# Fitting a minibinder to an acidic face of the glycine cleavage H protein

The site on the bacterial glycine cleavage system H protein posed a mixed chemical problem. Acidic side chains lay among exposed nonpolar groups and a strand edge with available backbone hydrogen bonds, so a binder had to cover greasy surface while accommodating the neighbouring charges. All structures and binding effects here were predicted by a model, and none is an experimental finding.

Target sequence: MTTKFTPDHEYIRVEGATGIVGITQFAQEALGDIVFVELPSVGKVFKKGDEAAVVESVKAASEIYAPVSGTVTEVNDTLTGEPGLVNQDPAAAGWMFKIAIADASELDGLLDDAGYAELTK

Starting minibinder: MKKYPLDELSVEELKALREKAEGRAEYYKREVEVVKRKLEYVREYGDGDDEELERRLEKELKRSKYSAVMRPLSAKRLARLIKEKIREEARQ

Predicted complex (target, then binder):
């Protein structure tokens, strides 16, 4: 199990050929109380950097970018009625979508734990 | 993620976000009807091996209905902020 991060505060937790995508603890703190999450459709194909989801808080709107290219295999339907899970537990219950990774080499350009910790210091 | 702090945006930037929200609202109105028709078809003509597809479509319908409600509310919030910003600028 490996977790990588974008400089834009998305994470991807890699489990085999699947990546579980969400936003970091740092990102949810910066956004404040989240009131709406727009998730992608299952089957949607993304290229790395495409807008994949939207998060709206009381003070901001935010576009969530795909960390790697791939196809959406699952979305967290609980967020439809409970968007605050992204605040409460962003790394676990607040996951947003799962992607079948099209190009594993794209993970090499992402930050590991140490690199992300340095970014958010 | 690209963060748009709403109190810092120009009138033009707020209008662009409102237009996007309105477009997404129209998309989800249509998507609700599309998913409803797919679900009706699977329920009426499915061969029983389609239970997972039916469950997936039910979840997709719930998400689409939710977004069809929330995106117009986002657009309404942006419209109010645009009016407030124009009034504020006119006072200067």
């Amino acid at each position: 199990m490996t977790t990588k991060f974008t400089p834009d505060h998305e994470y991807i937790r890699v489990e085999g050929a699947t990546g579980i995508v969400g936003i970091t603890q740092f990102a949810q703190e910066a956004l404040g109380d989240i009131v709406f999450v727009e998730l992608p459709s299952v089957g949607k194909v993304f290229k790395k950097g495409d807008e994949a989801a939207v998060v709206e808080s009381v003070k901001a709107a935010s576009e969530i970018y795909a960390p790697v290219s791939g196809t959406v295999t699952e979305v967290n339907d609980t967020l439809t009625g409970e968007p605050g899970l992204v605040n409460q537990d962003p790394a676990a219950a607040g996951w947003m979508f799962k992607i079948a990774i099209a190009d594993a080499s794209e993970l090499d350009g992402l930050l590991d734990d140490a690199g992300y910790a340095e970014l958010t210091k | 993620m690209k963060k748009y702090p709403l109190d810092e945006l120009s009138v033009e930037e707020l209008k662009a976000l409102r237009e996007k929200a309105e477009g997404r609202a129209e998309y989800y109105k249509r998507e609700v009807e599309v998913v409803k028709r797919k679900l009706e078809y699977v329920r009426e003509y499915g061969d029983g091996d389609d239970e997972e597809l039916e469950r997936r479509l039910e979840k997709e319908l719930k998400r689409s209905k939710y977004s069809a409600v929330m995106r117009p509310l986002s657009a309404k919030r942006l419209a109010r902020l645009i009016k407030e910003k124009i009034r504020e600028e006119a006072r200067q």

The 92-residue binder began with its N-terminal strand paired against the target's strand around A61 and E63, while two helices faced target residues including F36, E38 and E56. Each candidate was compared with the baseline, the best design up to that point.

## Candidate 1

Changing L to F at position 6 gave a design predicted to bind better. This binder loop residue kept its backbone hydrogen bond to target K59 and its contact with K59 and A60, and the ring also reached target E56 and A61. The broader coverage probably outweighed the loss of a salt bridge between binder R71 and target E56. F6 entered the baseline.

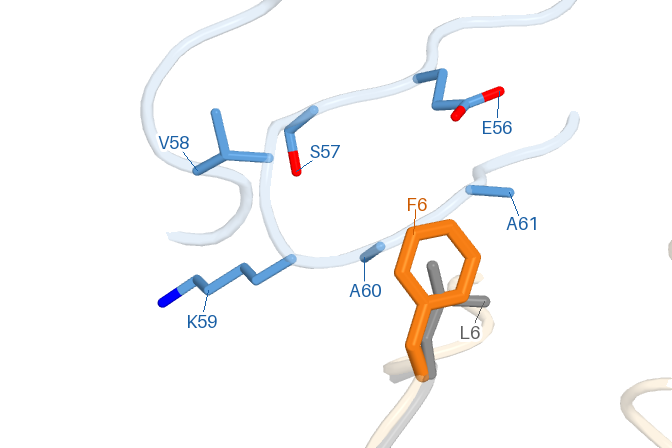
L to F at position 6, with the old side chain gray, the new one orange and target residues E56 to A61 blue. Dashes in these pictures mark polar contacts in a single prediction; the description keeps to bonds found in a majority of the models.

## Candidate 2

R to W at position 71, in the second helix, scored below the baseline. The arginine had rested against target F36 and formed a salt bridge with E38. Tryptophan touched both, hydrogen-bonded to E38 and reached target V54. The extra contact evidently did not pay off in this setting, and R71 stayed.

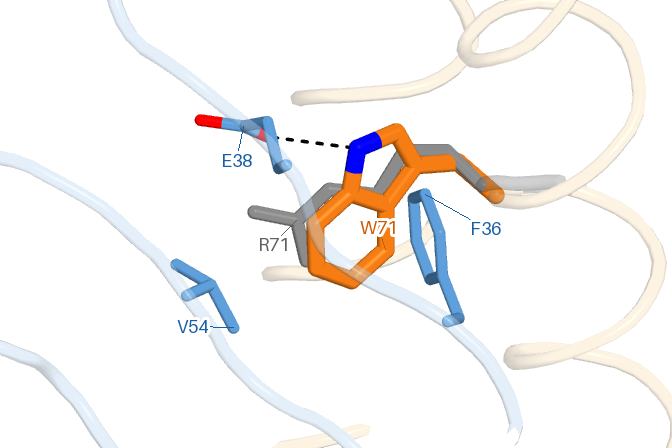
R to W at position 71, beside target F36, E38 and V54.

## Candidate 3

R to K at position 24, in the first helix, left the ranking essentially unchanged. The shorter lysine only grazed target E38, where arginine had made a salt bridge, suggesting that this pairing contributed little. The substitution was not kept.

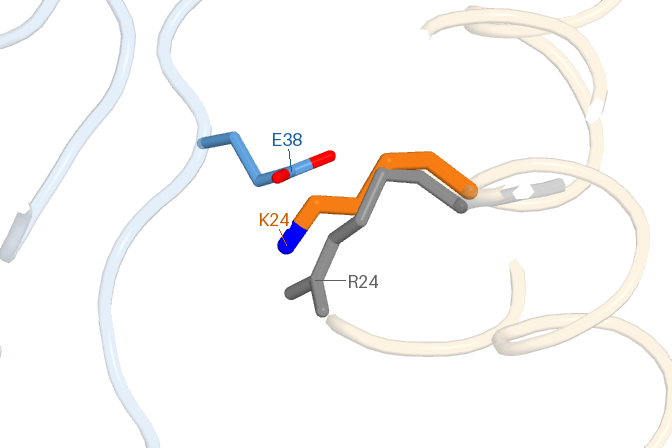
R to K at position 24, near target E38.

## Candidate 4

Four substitutions, F to Y at position 6, K to R at 20, R to Q at 71 and R to K at 77, made the binder far less likely to bind, by the model. The old residues had covered the target's K59 loop and paired with its acids E38, E51, E56 and E63. No reliable placement emerged for the candidate, so new contacts could not be read or any one substitution blamed. All were discarded.

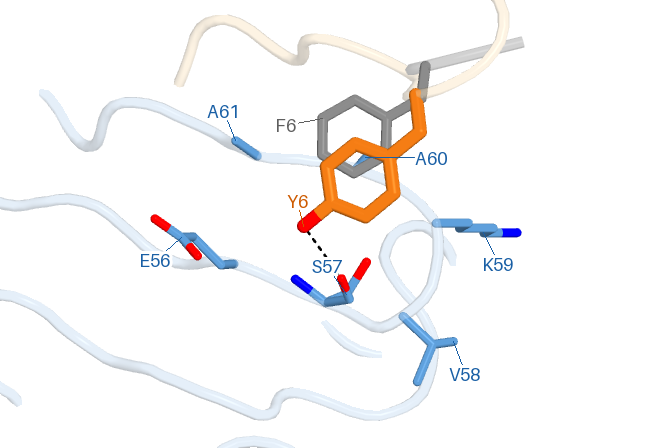
F to Y at position 6, with target residues E56 to A61.

## Candidate 5

K to I at position 3, K to R at 20, M to V at 70 and R to V at 77 together ranked much lower. In the baseline, binder M70 touched target F36, and binder R77 engaged target E56 and the backbone of S57 and V58. Valine could not supply those polar bonds, but the model could not dock this candidate with any certainty, leaving the cause unresolved. The baseline held.

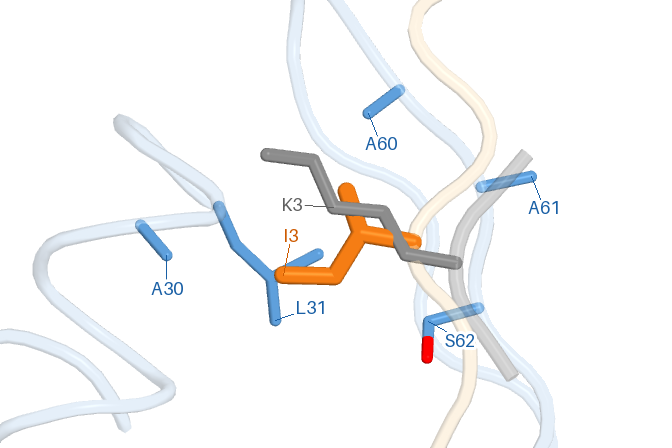
K to I at position 3, with target A30, L31 and A60 to S62.

## Candidate 6

With K to M at position 3, the design scored above the baseline. The binder's strand lysine had hydrogen-bonded to the backbone of target A30, but its charge lay close to target K59. Methionine gave up that bond and settled against target A30, L31 and A60. Removing the repulsion while fitting a nonpolar patch likely explained the gain, and M3 was carried forward.

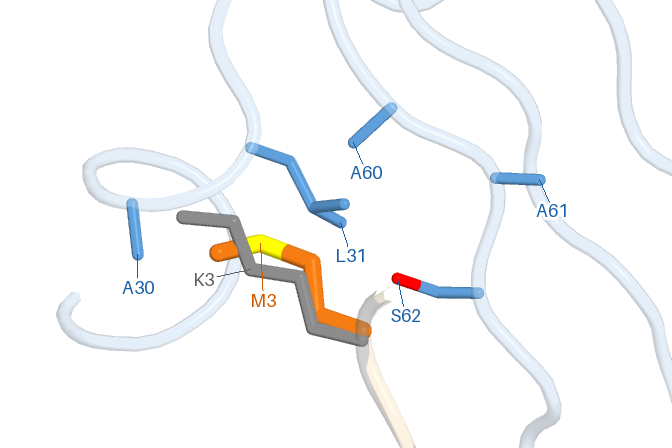
K to M at position 3, among target A30, L31 and A60 to S62.

## Candidate 7

K to Y at position 20 was predicted to bind worse. This first-helix lysine had formed salt bridges with target E51 and E63, whereas tyrosine offered only a hydrogen bond to E51. The acidic pair appeared to prefer a positive partner, and lysine was retained.

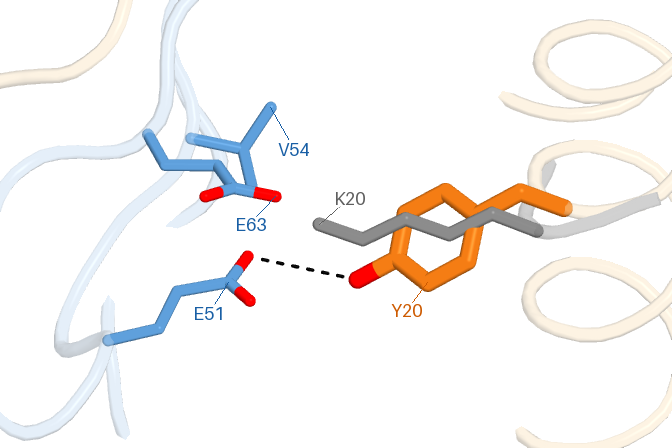
K to Y at position 20, near target E51, V54 and E63.

## Candidate 8

Combining K to E at position 2, R to K at 56, K to Y at 59 and M to H at 70 ranked lower. Binder E2 preserved the strand pairing, K56 remained peripheral, Y59 added contact with target V75, and H70 still met target F36. Elsewhere, binder R63 lost target V75 and D77, and binder Y4 lost its side-chain hydrogen bond to target E63. New polar contacts, including binder K62 with target D77, apparently did not compensate. No substitution could be singled out, and none was kept.

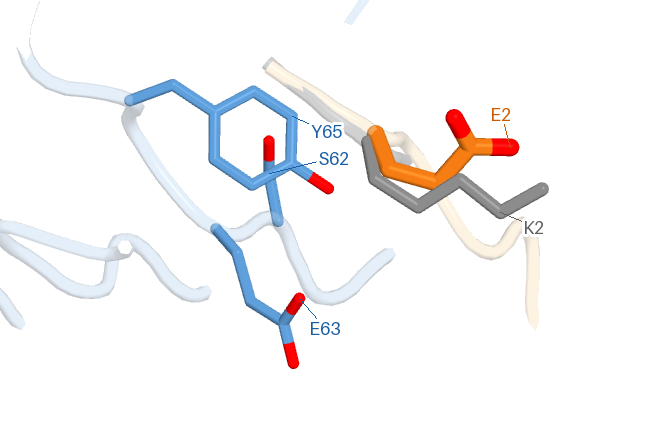
K to E at position 2, alongside target S62, E63 and Y65.

## Candidate 9

R to Y at position 71 scored about level with the baseline, which stayed in place. Tyrosine maintained contact with target F36 and replaced the salt bridge to E38 with a hydrogen bond. A positive charge therefore seemed dispensable here, so its loss alone was unlikely to explain candidate 2.

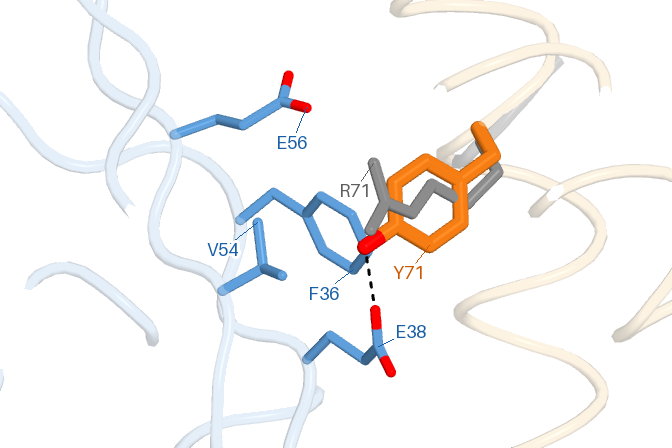
R to Y at position 71, with target F36, E38, V54 and E56.

## Candidate 10

After M to I at position 3, the binder was less likely to bind, by the model. Isoleucine touched target L31 but lost A30 and A60, and neighbouring binder Y4 lost its side-chain hydrogen bond to target E63. The patch seemed to need the reach of a long, unbranched side chain as well as nonpolar character. M3 remained.

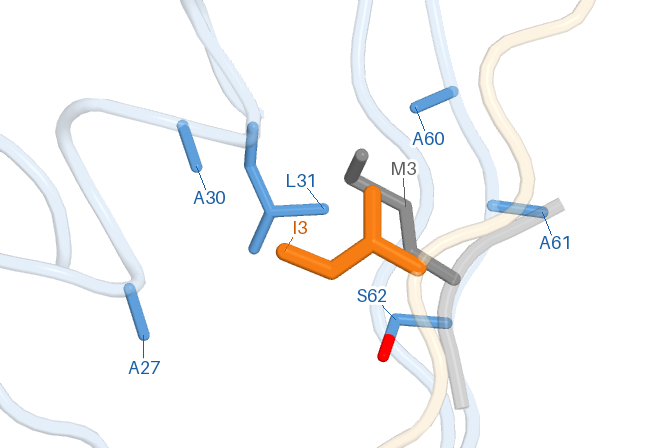
M to I at position 3, with target A27, A30, L31 and A60 to S62.

## Candidate 11

L to Y at position 78, in the second helix, ranked higher. Leucine had made no lasting contact with the target, while tyrosine lay against target E56 and hydrogen-bonded to it. Smaller shifts elsewhere, such as a bond from binder Y28 to target E38, had also appeared in candidates 7 and 9, so the new E56 contact was the likelier cause. Y78 joined the baseline.

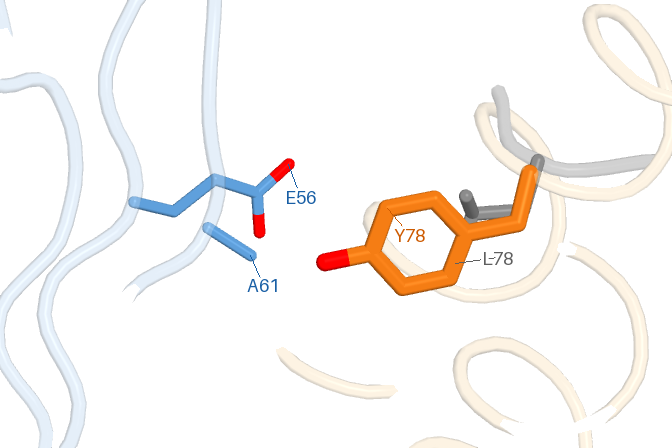
L to Y at position 78, near target E56 and A61.

## Candidate 12

Y to L at position 27, Y to N at 28, Y to F at 66 and Y to W at 78 produced a design predicted to bind far worse. Binder Y27 had been marginal, but Y28, Y66 and Y78 had hydrogen-bonded to target E38, the T80 backbone and E56, respectively. Removing their hydroxyls together may have been costly, although the predicted complex was too uncertain to show this. The tyrosines stayed.

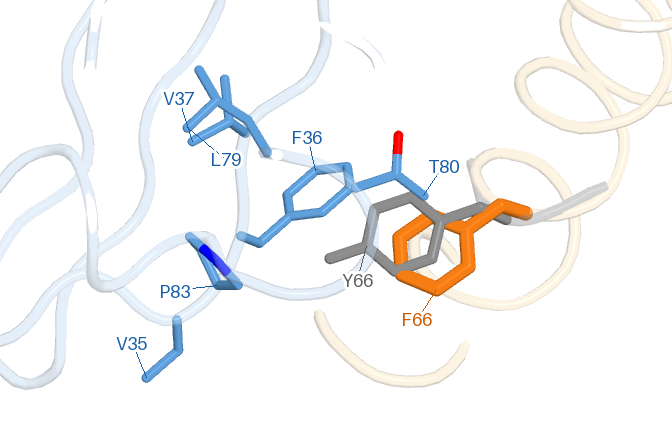
Y to F at position 66, with target V35 to V37, L79, T80 and P83.

## Candidate 13

A candidate with F to L at position 6, E to R at 40, R to W at 71 and Y to L at 78 scored below the baseline. The leucines undid two earlier gains, giving up contact with target E56 and A61. Binder W71 reached target V54 without hydrogen-bonding to E38, and position 40 stayed off the interface. The reversions plausibly contributed, though the effects were not separable, and the set was dropped.

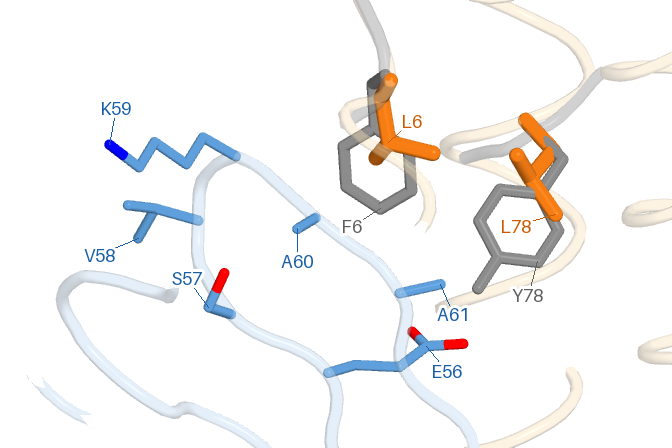
F to L at position 6 and Y to L at 78, with target residues E56 to A61.

## Candidate 14

K to R at position 20, E to I at 22, R to K at 24 and R to W at 71 made the binder more likely to bind, by the model. Binder R20 kept the salt bridge to target E63 but not E51, K24 paired with target E38, and position 22 stayed clear of the target. Binder W71 covered target F36, E38 and V54 and hydrogen-bonded to E38.

Those same tryptophan contacts had accompanied a lower rank in candidate 2, and K24 alone had been neutral. The contacts thus did not explain the gain, and no single substitution could take credit. All four entered the baseline.

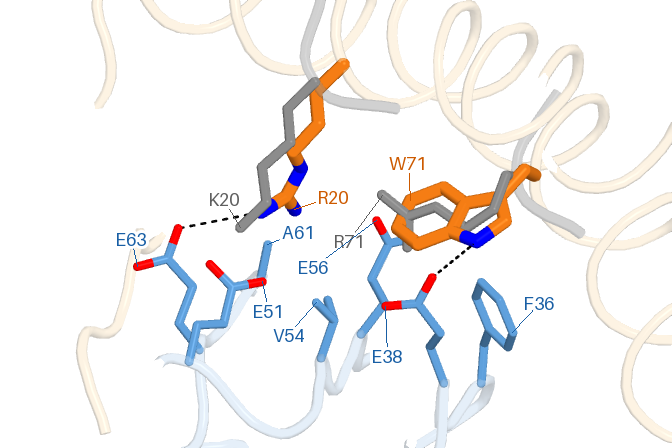
R to W at position 71 and K to R at 20, with target residues including F36, E38, V54 and E63.

## Candidate 15

K to R at position 2 made no appreciable difference to predicted binding. Both residues made backbone hydrogen bonds with target S62 and E63 and leaned against Y65, consistent with a role played largely by the main chain. K2 was retained.

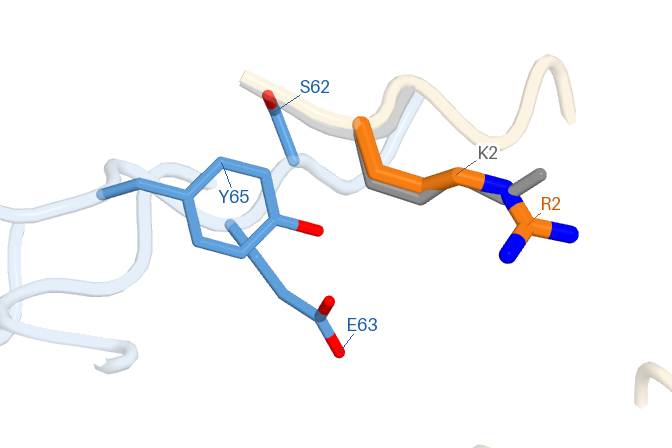
K to R at position 2, alongside target S62, E63 and Y65.

## Candidate 16

R to L at position 20 ranked lower. Leucine lost the salt bridge to target E63 and found no replacement, while binder Y78 lay less closely against target E56. As in candidate 7, removing this positive charge appeared costly, so R20 stayed.

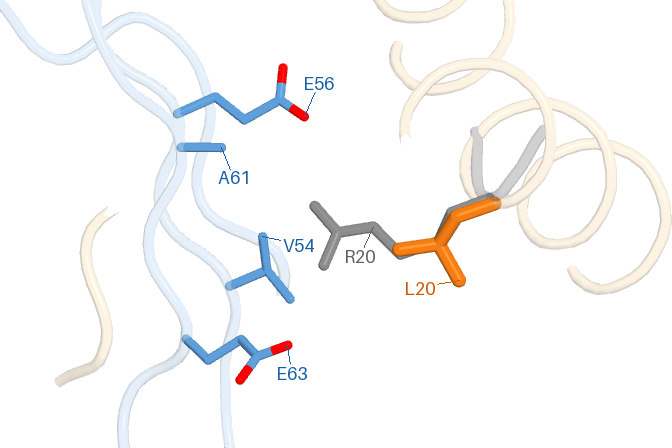
R to L at position 20, with target V54, E56, A61 and E63.

## What the predictions favored

Candidate 14 was the best design overall. It was predicted to bind far better than the start, with a confidently modelled interface, and carried the new residues M3, F6, R20, I22, K24, W71 and Y78.

Final sequence: MKMYPFDELSVEELKALRERAIGKAEYYKREVEVVKRKLEYVREYGDGDDEELERRLEKELKRSKYSAVMWPLSAKRYARLIKEKIREEARQ

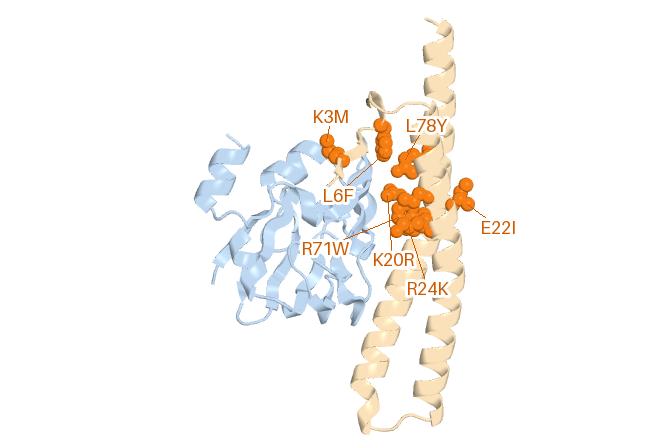
The final complex, with the target pale blue, the binder pale orange and side chains that differ from the start as orange spheres.

The interface rested on backbone pairing by binder residues 1, 2, 4 and 6. Around that frame, the predictions favored a long, unbranched nonpolar side chain at binder position 3 for target A30, L31 and A60, and phenylalanine at 6 over the target's K59 loop. They also favored a positive charge at binder position 20 facing target E63, and tyrosine at 78 against target E56.

Binder position 71, over target F36 and E38, accepted arginine or tyrosine, while tryptophan ranked higher only in combination with other substitutions. Binder Y28, Y66, M70 and R77 also contacted the target but were never changed alone, so their individual importance remained open.

The predictions argued against lysine or isoleucine at binder position 3, uncharged residues at 20, and replacing several hydrogen-bonding or salt-bridging side chains at once.